The starting design is a 64-residue, three-helix minibinder against a DUF6894 family protein from Alphaproteobacteria.

Target: MPRSSVMPRFYLHLENRVGLTRDHDGQEFPDLAAARTAAAANIRDILAEEVKHGRLDMRGLIRIADAQDPQLSVVPFAEALAVTLEGESG

Starting binder: MDERIIRILRKAFEKFGDPGQAYFLLQLYLRRRRRGKPPIPEEELTPREREMARAFRKELEEAA

The binder's second helix supplies most of the interface, lying across a target loop around Thr21 to Asp25 and a target helix running from Asn42 to His53. All structures and binding outcomes here are computed predictions, and none has been measured.

Each step alters the parent, the best design so far. Substitutions are always in the binder, and target residues are labelled as such.

## Step 1: Gln21→Phe/Leu28→Met

Gln21 touches target Val18 and hydrogen-bonds to target Thr21, while Leu28 rests on target Asp23. If we introduce both substitutions, does predicted binding go down?

Result: Yes, sharply, and no reliable pose emerges. Phenylalanine may be too bulky here, but neither substitution is tested alone.

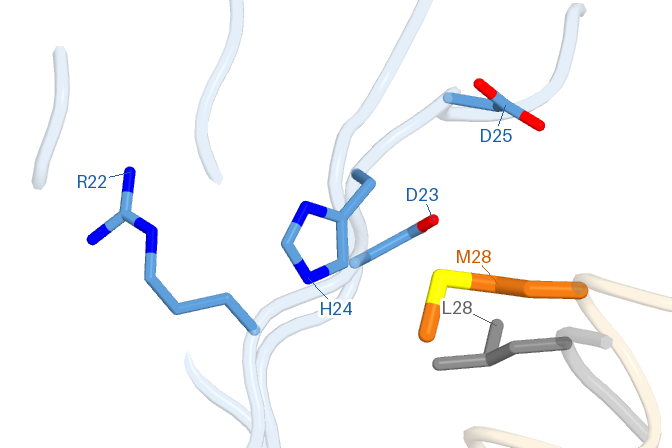
Leu28→Met near target Arg22 to Asp25, with the old side chain gray, the new one orange and target residues blue. These views use one predicted model apiece and draw its polar contacts as dashes; the text counts only contacts that most of the models share.

## Step 2: Arg31→Glu/Arg35→Met

Arg31 touches target Gln27; Arg35 hydrogen-bonds to the backbone of target Gly26, near target Arg9. True or false: this pair boosts predicted affinity?

Result: False; predicted affinity falls steeply, and the binder cannot be placed with confidence. Losing positive charge near the target's acidic Asp23 and Asp25 may be responsible.

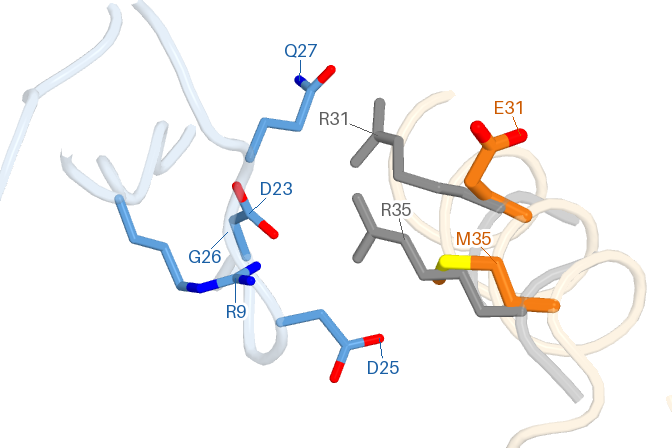
Arg31→Glu/Arg35→Met laid onto the parent's pose, near target Arg9, Asp23, Asp25 and Gln27.

## Step 3: Leu28→Gln

Leu28 presents a hydrocarbon side chain to target Asp23. How does predicted affinity change with glutamine there?

Result: Predicted affinity rises, and this becomes the parent. Gln28 keeps that contact and hydrogen-bonds to the backbone of target Arg22 and His24. Its amide probably satisfies polar groups that leucine cannot.

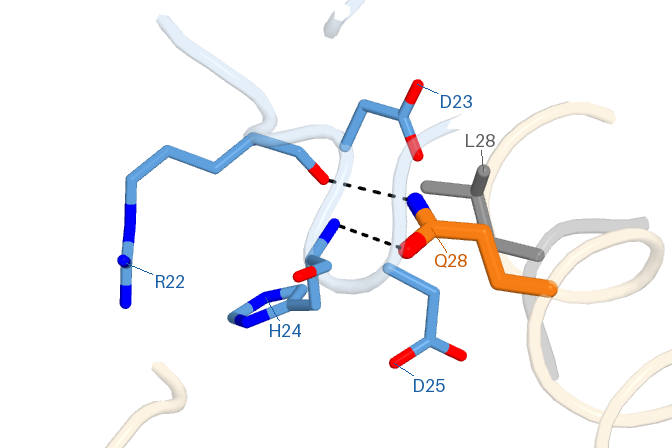
Leu28→Gln beside target Arg22, Asp23, His24 and Asp25.

## Step 4: Phe13→Arg

Phe13 lies against target His53. How would you characterise the impact of arginine on the bound state?

Result: The modelled bound state is destabilised. Arg13 forms a salt bridge with target Glu50 but approaches positive target Arg55, and Pro19 loses some packing. This site may prefer a nonpolar side chain.

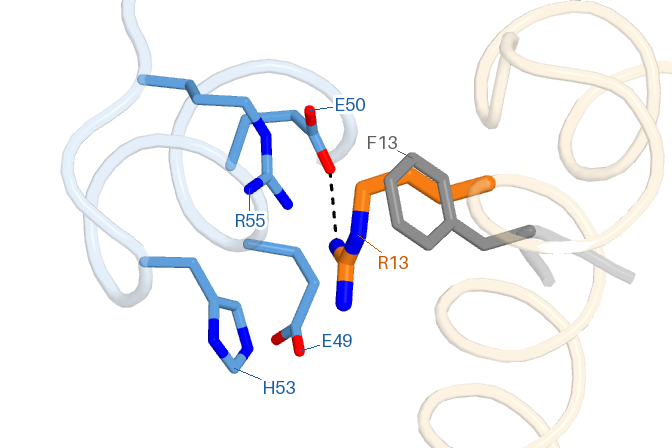
Phe13→Arg among target Glu49, Glu50, His53 and Arg55.

## Step 5: Pro19→Ala/Tyr23→Arg

Pro19 touches target Glu49, Glu50 and His53. Tyr23 hydrogen-bonds to target Asp45 and contacts target Ile46 and Glu49. Would swapping the parent for this variant improve our hit?

Result: Yes, a predicted improvement, and both substitutions carry forward. Arg23 forms a salt bridge with target Glu49, while the backbones of Ala19 and Gly20 hydrogen-bond to target Glu50. Alanine has the backbone NH that proline lacks, so either substitution could suit this acidic helix.

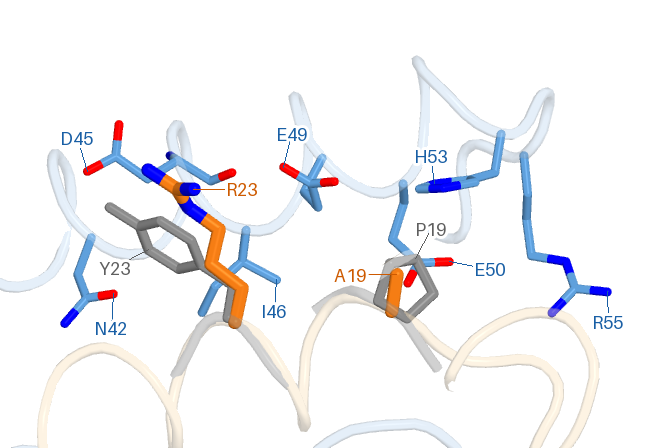
Pro19→Ala/Tyr23→Arg facing target Asp45, Ile46, Glu49 and Glu50.

## Step 6: Leu9→Asn/Glu44→Tyr

Leu9 rests on target Glu49, and Glu44 grazes target Arg22 and His24. Might this variant be expected to bind more poorly?

Result: Yes, much poorer binding is expected. Asn9 adds a hydrogen bond to target Glu49 and Tyr44 stays peripheral, so the contacts do not explain the drop.

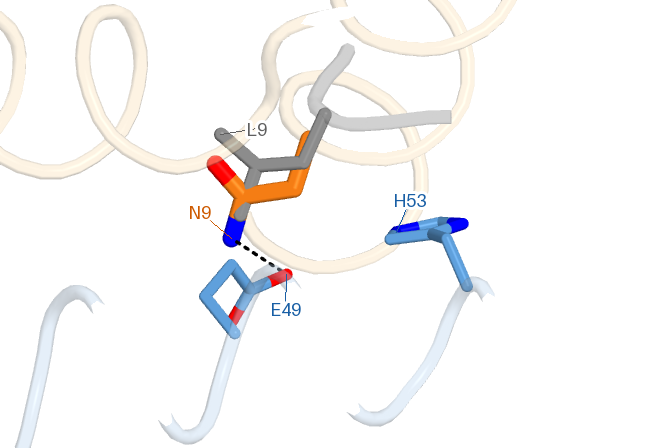
Leu9→Asn near target Glu49 and His53.

## Step 7: Met1→Asp/Gly17→Tyr

Met1 brushes target Glu49 and Lys52; the Gly17 backbone hydrogen-bonds to target Arg55. If we replace both, does predicted binding drop?

Result: Yes, a long way. Neither new residue holds a steady contact, and Leu9 and Phe13 lose their packing on the target. The loop may need glycine's flexibility, although Asp1 could contribute.

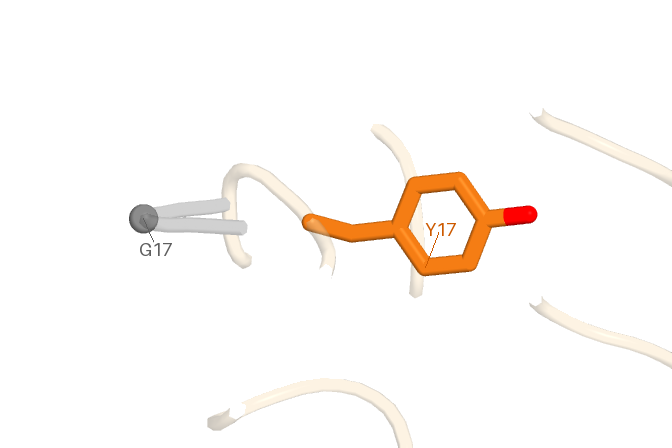
Gly17→Tyr with the parent laid onto the new pose and no target residue close enough to draw.

## Step 8: Asp18→Ala/Leu45→Phe

Asp18 hydrogen-bonds to target Asn16 and touches target Val18, close to the like-charged target Glu50. Leu45 skims target His24. True or false: these substitutions raise predicted affinity?

Result: False; predicted affinity goes down. Phe45 settles against target His24, but Ala18 loses the hydrogen bond, which may outweigh any relief of charge repulsion.

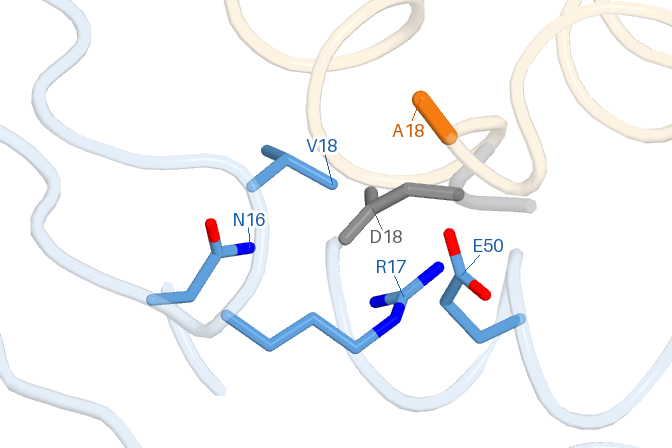
Asp18→Ala beside target Asn16, Arg17, Val18 and Glu50.

## Step 9: Phe13→Val/Phe24→Met

Phe13 contacts target His53 and Arg55; Phe24 sits among target Leu14, Thr21, Asn42 and Ile46. What happens to predicted affinity without the two rings?

Result: Predicted affinity rises, giving a new parent. Val13 still touches target His53, and Met24 lies against target His13, Leu14, Thr21 and Asp23. Slimmer nonpolar side chains may fit better, though the credit cannot be divided.

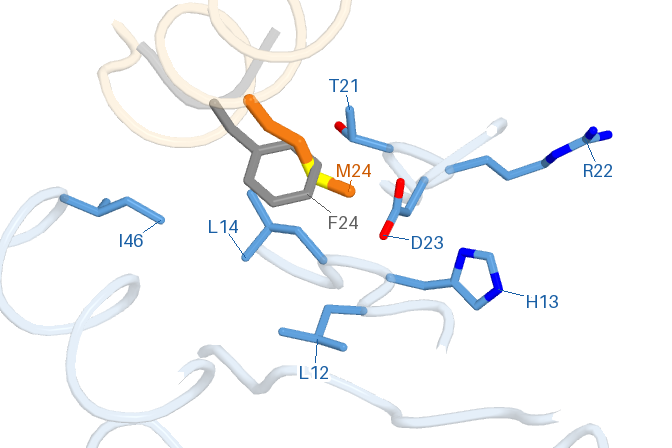
Phe24→Met among target His13, Leu14, Thr21, Asp23 and Ile46.

## Step 10: Gln21→Ser/Lys37→Trp

Gln21 contacts target Val18 and Thr21, and Lys37 forms a salt bridge with target Asp25. How does this pair affect the bound state?

Result: The modelled bound state is strongly destabilised. Ser21 keeps the hydrogen bond to target Thr21 but no longer reaches target Val18, and Trp37 gives up the salt bridge. Lost packing or tryptophan's bulk could be to blame.

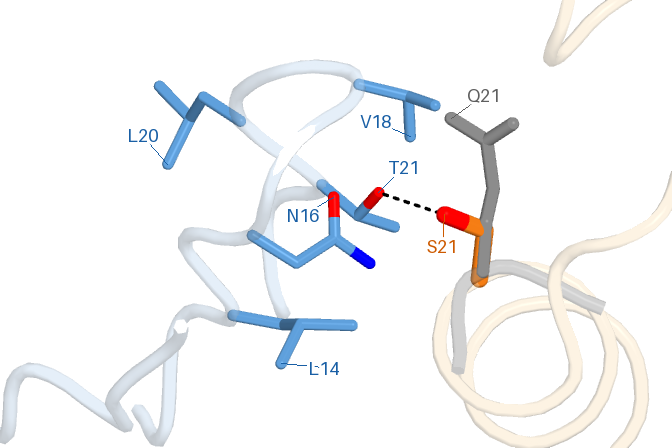
Gln21→Ser near target Leu14, Val18 and Thr21.

## Step 11: Glu49→Gln

The binder's own Glu49 only just reaches target Leu20, Thr21 and Arg22. Would the glutamine variant improve on the parent?

Result: No, it is predicted to be a lateral change, and the parent stays. Gln49 hydrogen-bonds to the backbone of target Leu20, but Gln21 loses its hold on target Thr21, perhaps cancelling the gain.

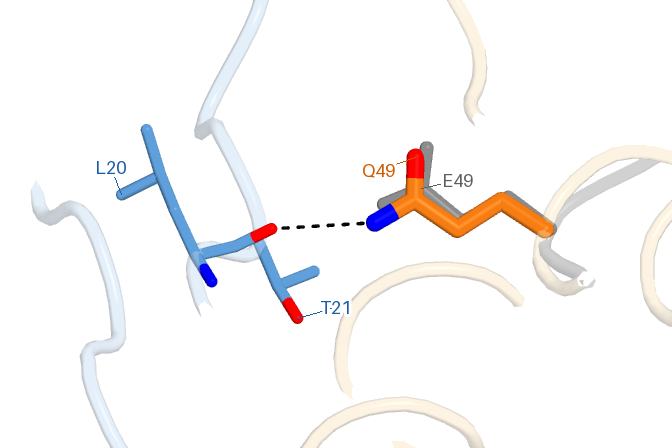
Binder Glu49→Gln beside target Leu20 and Thr21.

## Step 12: Met24→Gln/Arg48→Leu

Met24 nestles against target His13, Leu14, Thr21 and Asp23, while Arg48 grazes target Val18. Should we expect this variant to bind more poorly?

Result: Yes, far poorer binding is expected. Leu48 gains packing on target Val18 and Gly19, but Gln24 touches only target Leu14 and Ile46. An amide probably suits those hydrophobic neighbours badly, though its effect is not isolated.

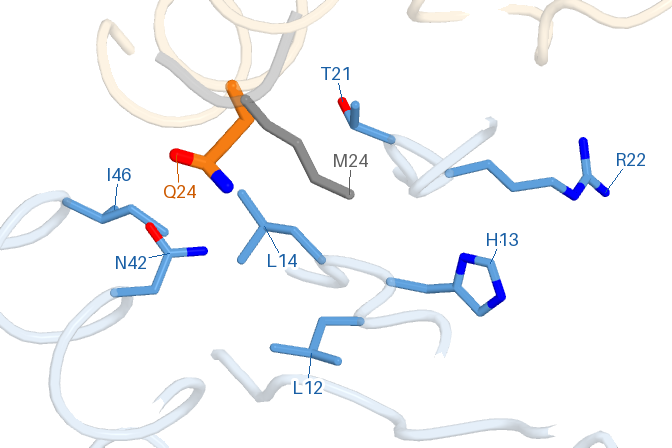
Met24→Gln among target His13, Leu14, Thr21 and Ile46.

## Step 13: Val13→Gln/Glu44→Thr

Val13 rests on target His53, and Glu44 brushes target His24. If we make these substitutions, does predicted binding fall?

Result: Yes, steeply. Both positions keep their contacts, yet Met24 loses target His13, Thr21 and Asp23. The damage may therefore be indirect, through a shift in how the second helix sits.

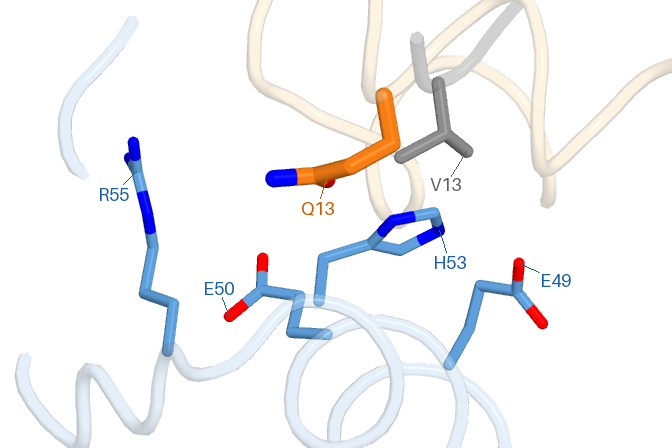
Val13→Gln near target Glu49, Glu50, His53 and Arg55.

## Step 14: Arg10→Lys/Met24→Asn/Glu49→Val

Arg10 lies near target Lys52, Met24 covers the patch around target Leu14, and binder Glu49 skims target Leu20 to Arg22. True or false: this trio increases predicted affinity?

Result: False; predicted affinity plunges, leaving no trustworthy pose. As in step 12, a polar residue at position 24 is a plausible but unproven cause.

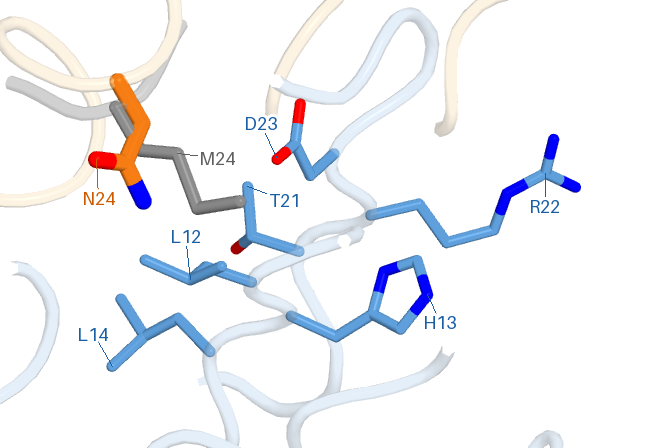
Met24→Asn laid onto the parent's pose, near target His13, Leu14, Thr21 and Asp23.

## Step 15: Glu14→Arg/Ala53→Gln/Lys58→Arg

Glu14 lightly touches target His53; Ala53 and Lys58 have no lasting target contact. How does predicted affinity respond?

Result: Predicted affinity rises, and all three substitutions are kept. None gains a contact, but Arg10 now forms a salt bridge with target Glu49 and leans on target Lys52. Removing Glu14, one helical turn away, might free Arg10, although the other substitutions could also matter.

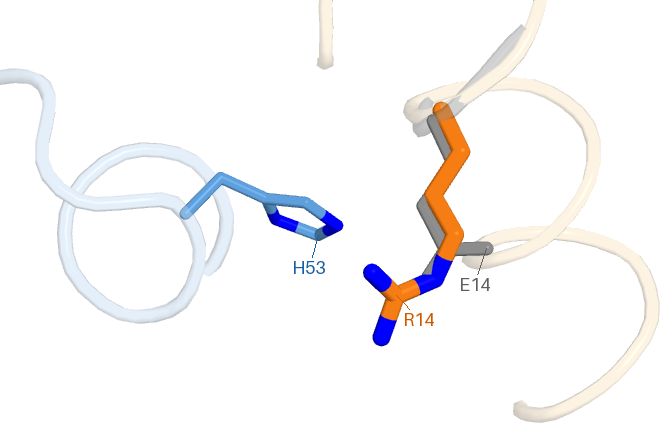
Glu14→Arg beside target His53.

## Step 16: Arg23→Ile/Leu25→Ile/Lys37→Leu

Arg23 hydrogen-bonds to target Asn42, pairs with target Asp45 and touches target Ile46. Leu25 contacts target Thr21, and Lys37 pairs with target Asp25. What is the impact on the bound state?

Result: The modelled bound state is about as stable, so the parent stays. Ile23 touches target Ile46 and Ile25 touches target Thr21. Both salt bridges disappear, suggesting that they contribute little or that nonpolar packing compensates.

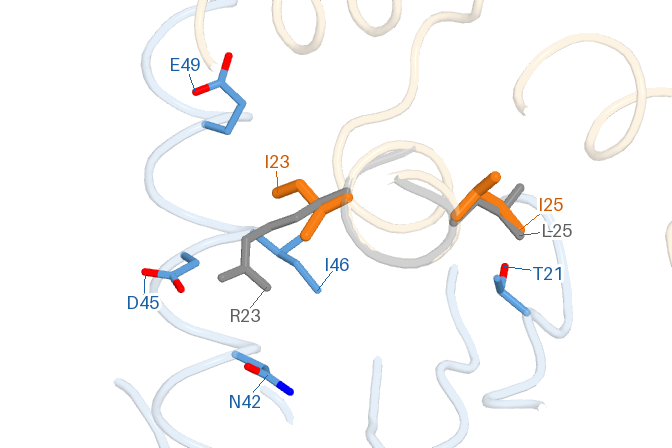
Arg23→Ile/Leu25→Ile near target Thr21, Asn42, Asp45 and Ile46.

## Step 17: Val13→Glu/Ala19→His/Arg48→Leu

Val13 contacts target His53, Ala19 hydrogen-bonds through its backbone to target Glu50, and Arg48 grazes target Val18. Would adopting this variant improve our hit?

Result: No, a large setback is predicted. Glu13 pairs with target Arg55 but leaves target His53, His19 loses the backbone bond, and Leu48 makes no steady contact. Charge at position 13 or bulk at 19 may unseat the binder from the target helix.

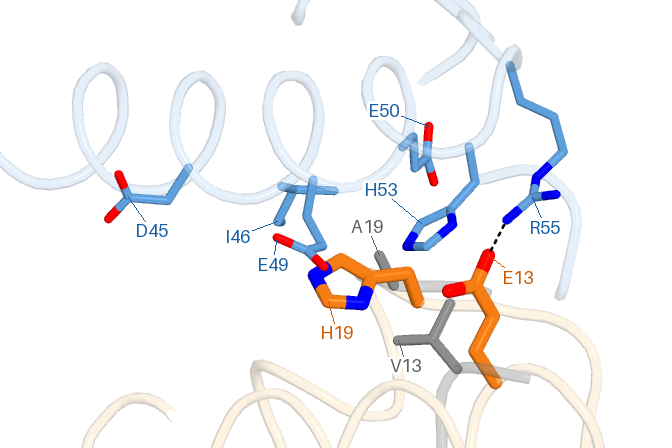
Val13→Glu/Ala19→His facing target Ile46, Glu49, Glu50, His53 and Arg55.

## The final design

The best design comes from step 15, with a confidently modelled interface and far better predicted binding than the start. It carries Phe13→Val/Glu14→Arg/Pro19→Ala/Tyr23→Arg/Phe24→Met/Leu28→Gln/Ala53→Gln/Lys58→Arg.

Final binder: MDERIIRILRKAVRKFGDAGQARMLLQQYLRRRRRGKPPIPEEELTPREREMQRAFRRELEEAA

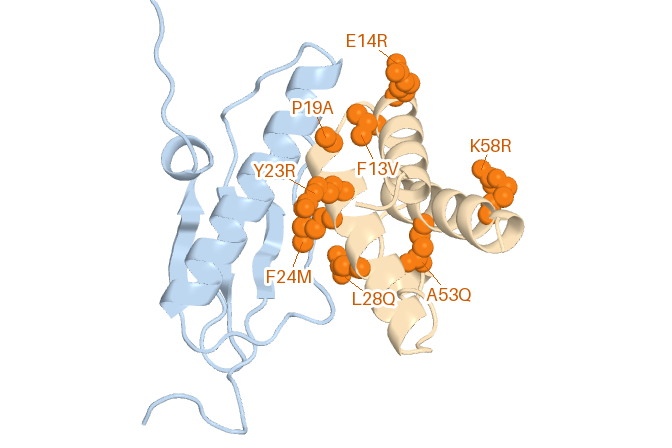
The final complex, with the target pale blue, the binder pale orange and side chains that differ from the start as orange spheres.

## What this target wants

The predictions favor an interface carried by the binder's second helix. The clearest evidence is for glutamine at 28, hydrogen-bonding to the target loop's backbone. Combined substitutions also support flexible, nonpolar methionine at 24 against target Leu14, a small residue with a free backbone NH at 19 facing target Glu50, and, on the first helix, a compact hydrophobe at 13 against target His53.

They also favor keeping Leu9, Gly17, Asp18, Gln21, Arg31 and Arg35, although each is replaced only alongside other residues. Positions 23, 25 and 37 together tolerate aliphatic replacements. Designs with polar side chains at 13 or 24, or bulky ones at 17 or 19, fare worse, and a new salt bridge or hydrogen bond does not by itself ensure better predicted binding.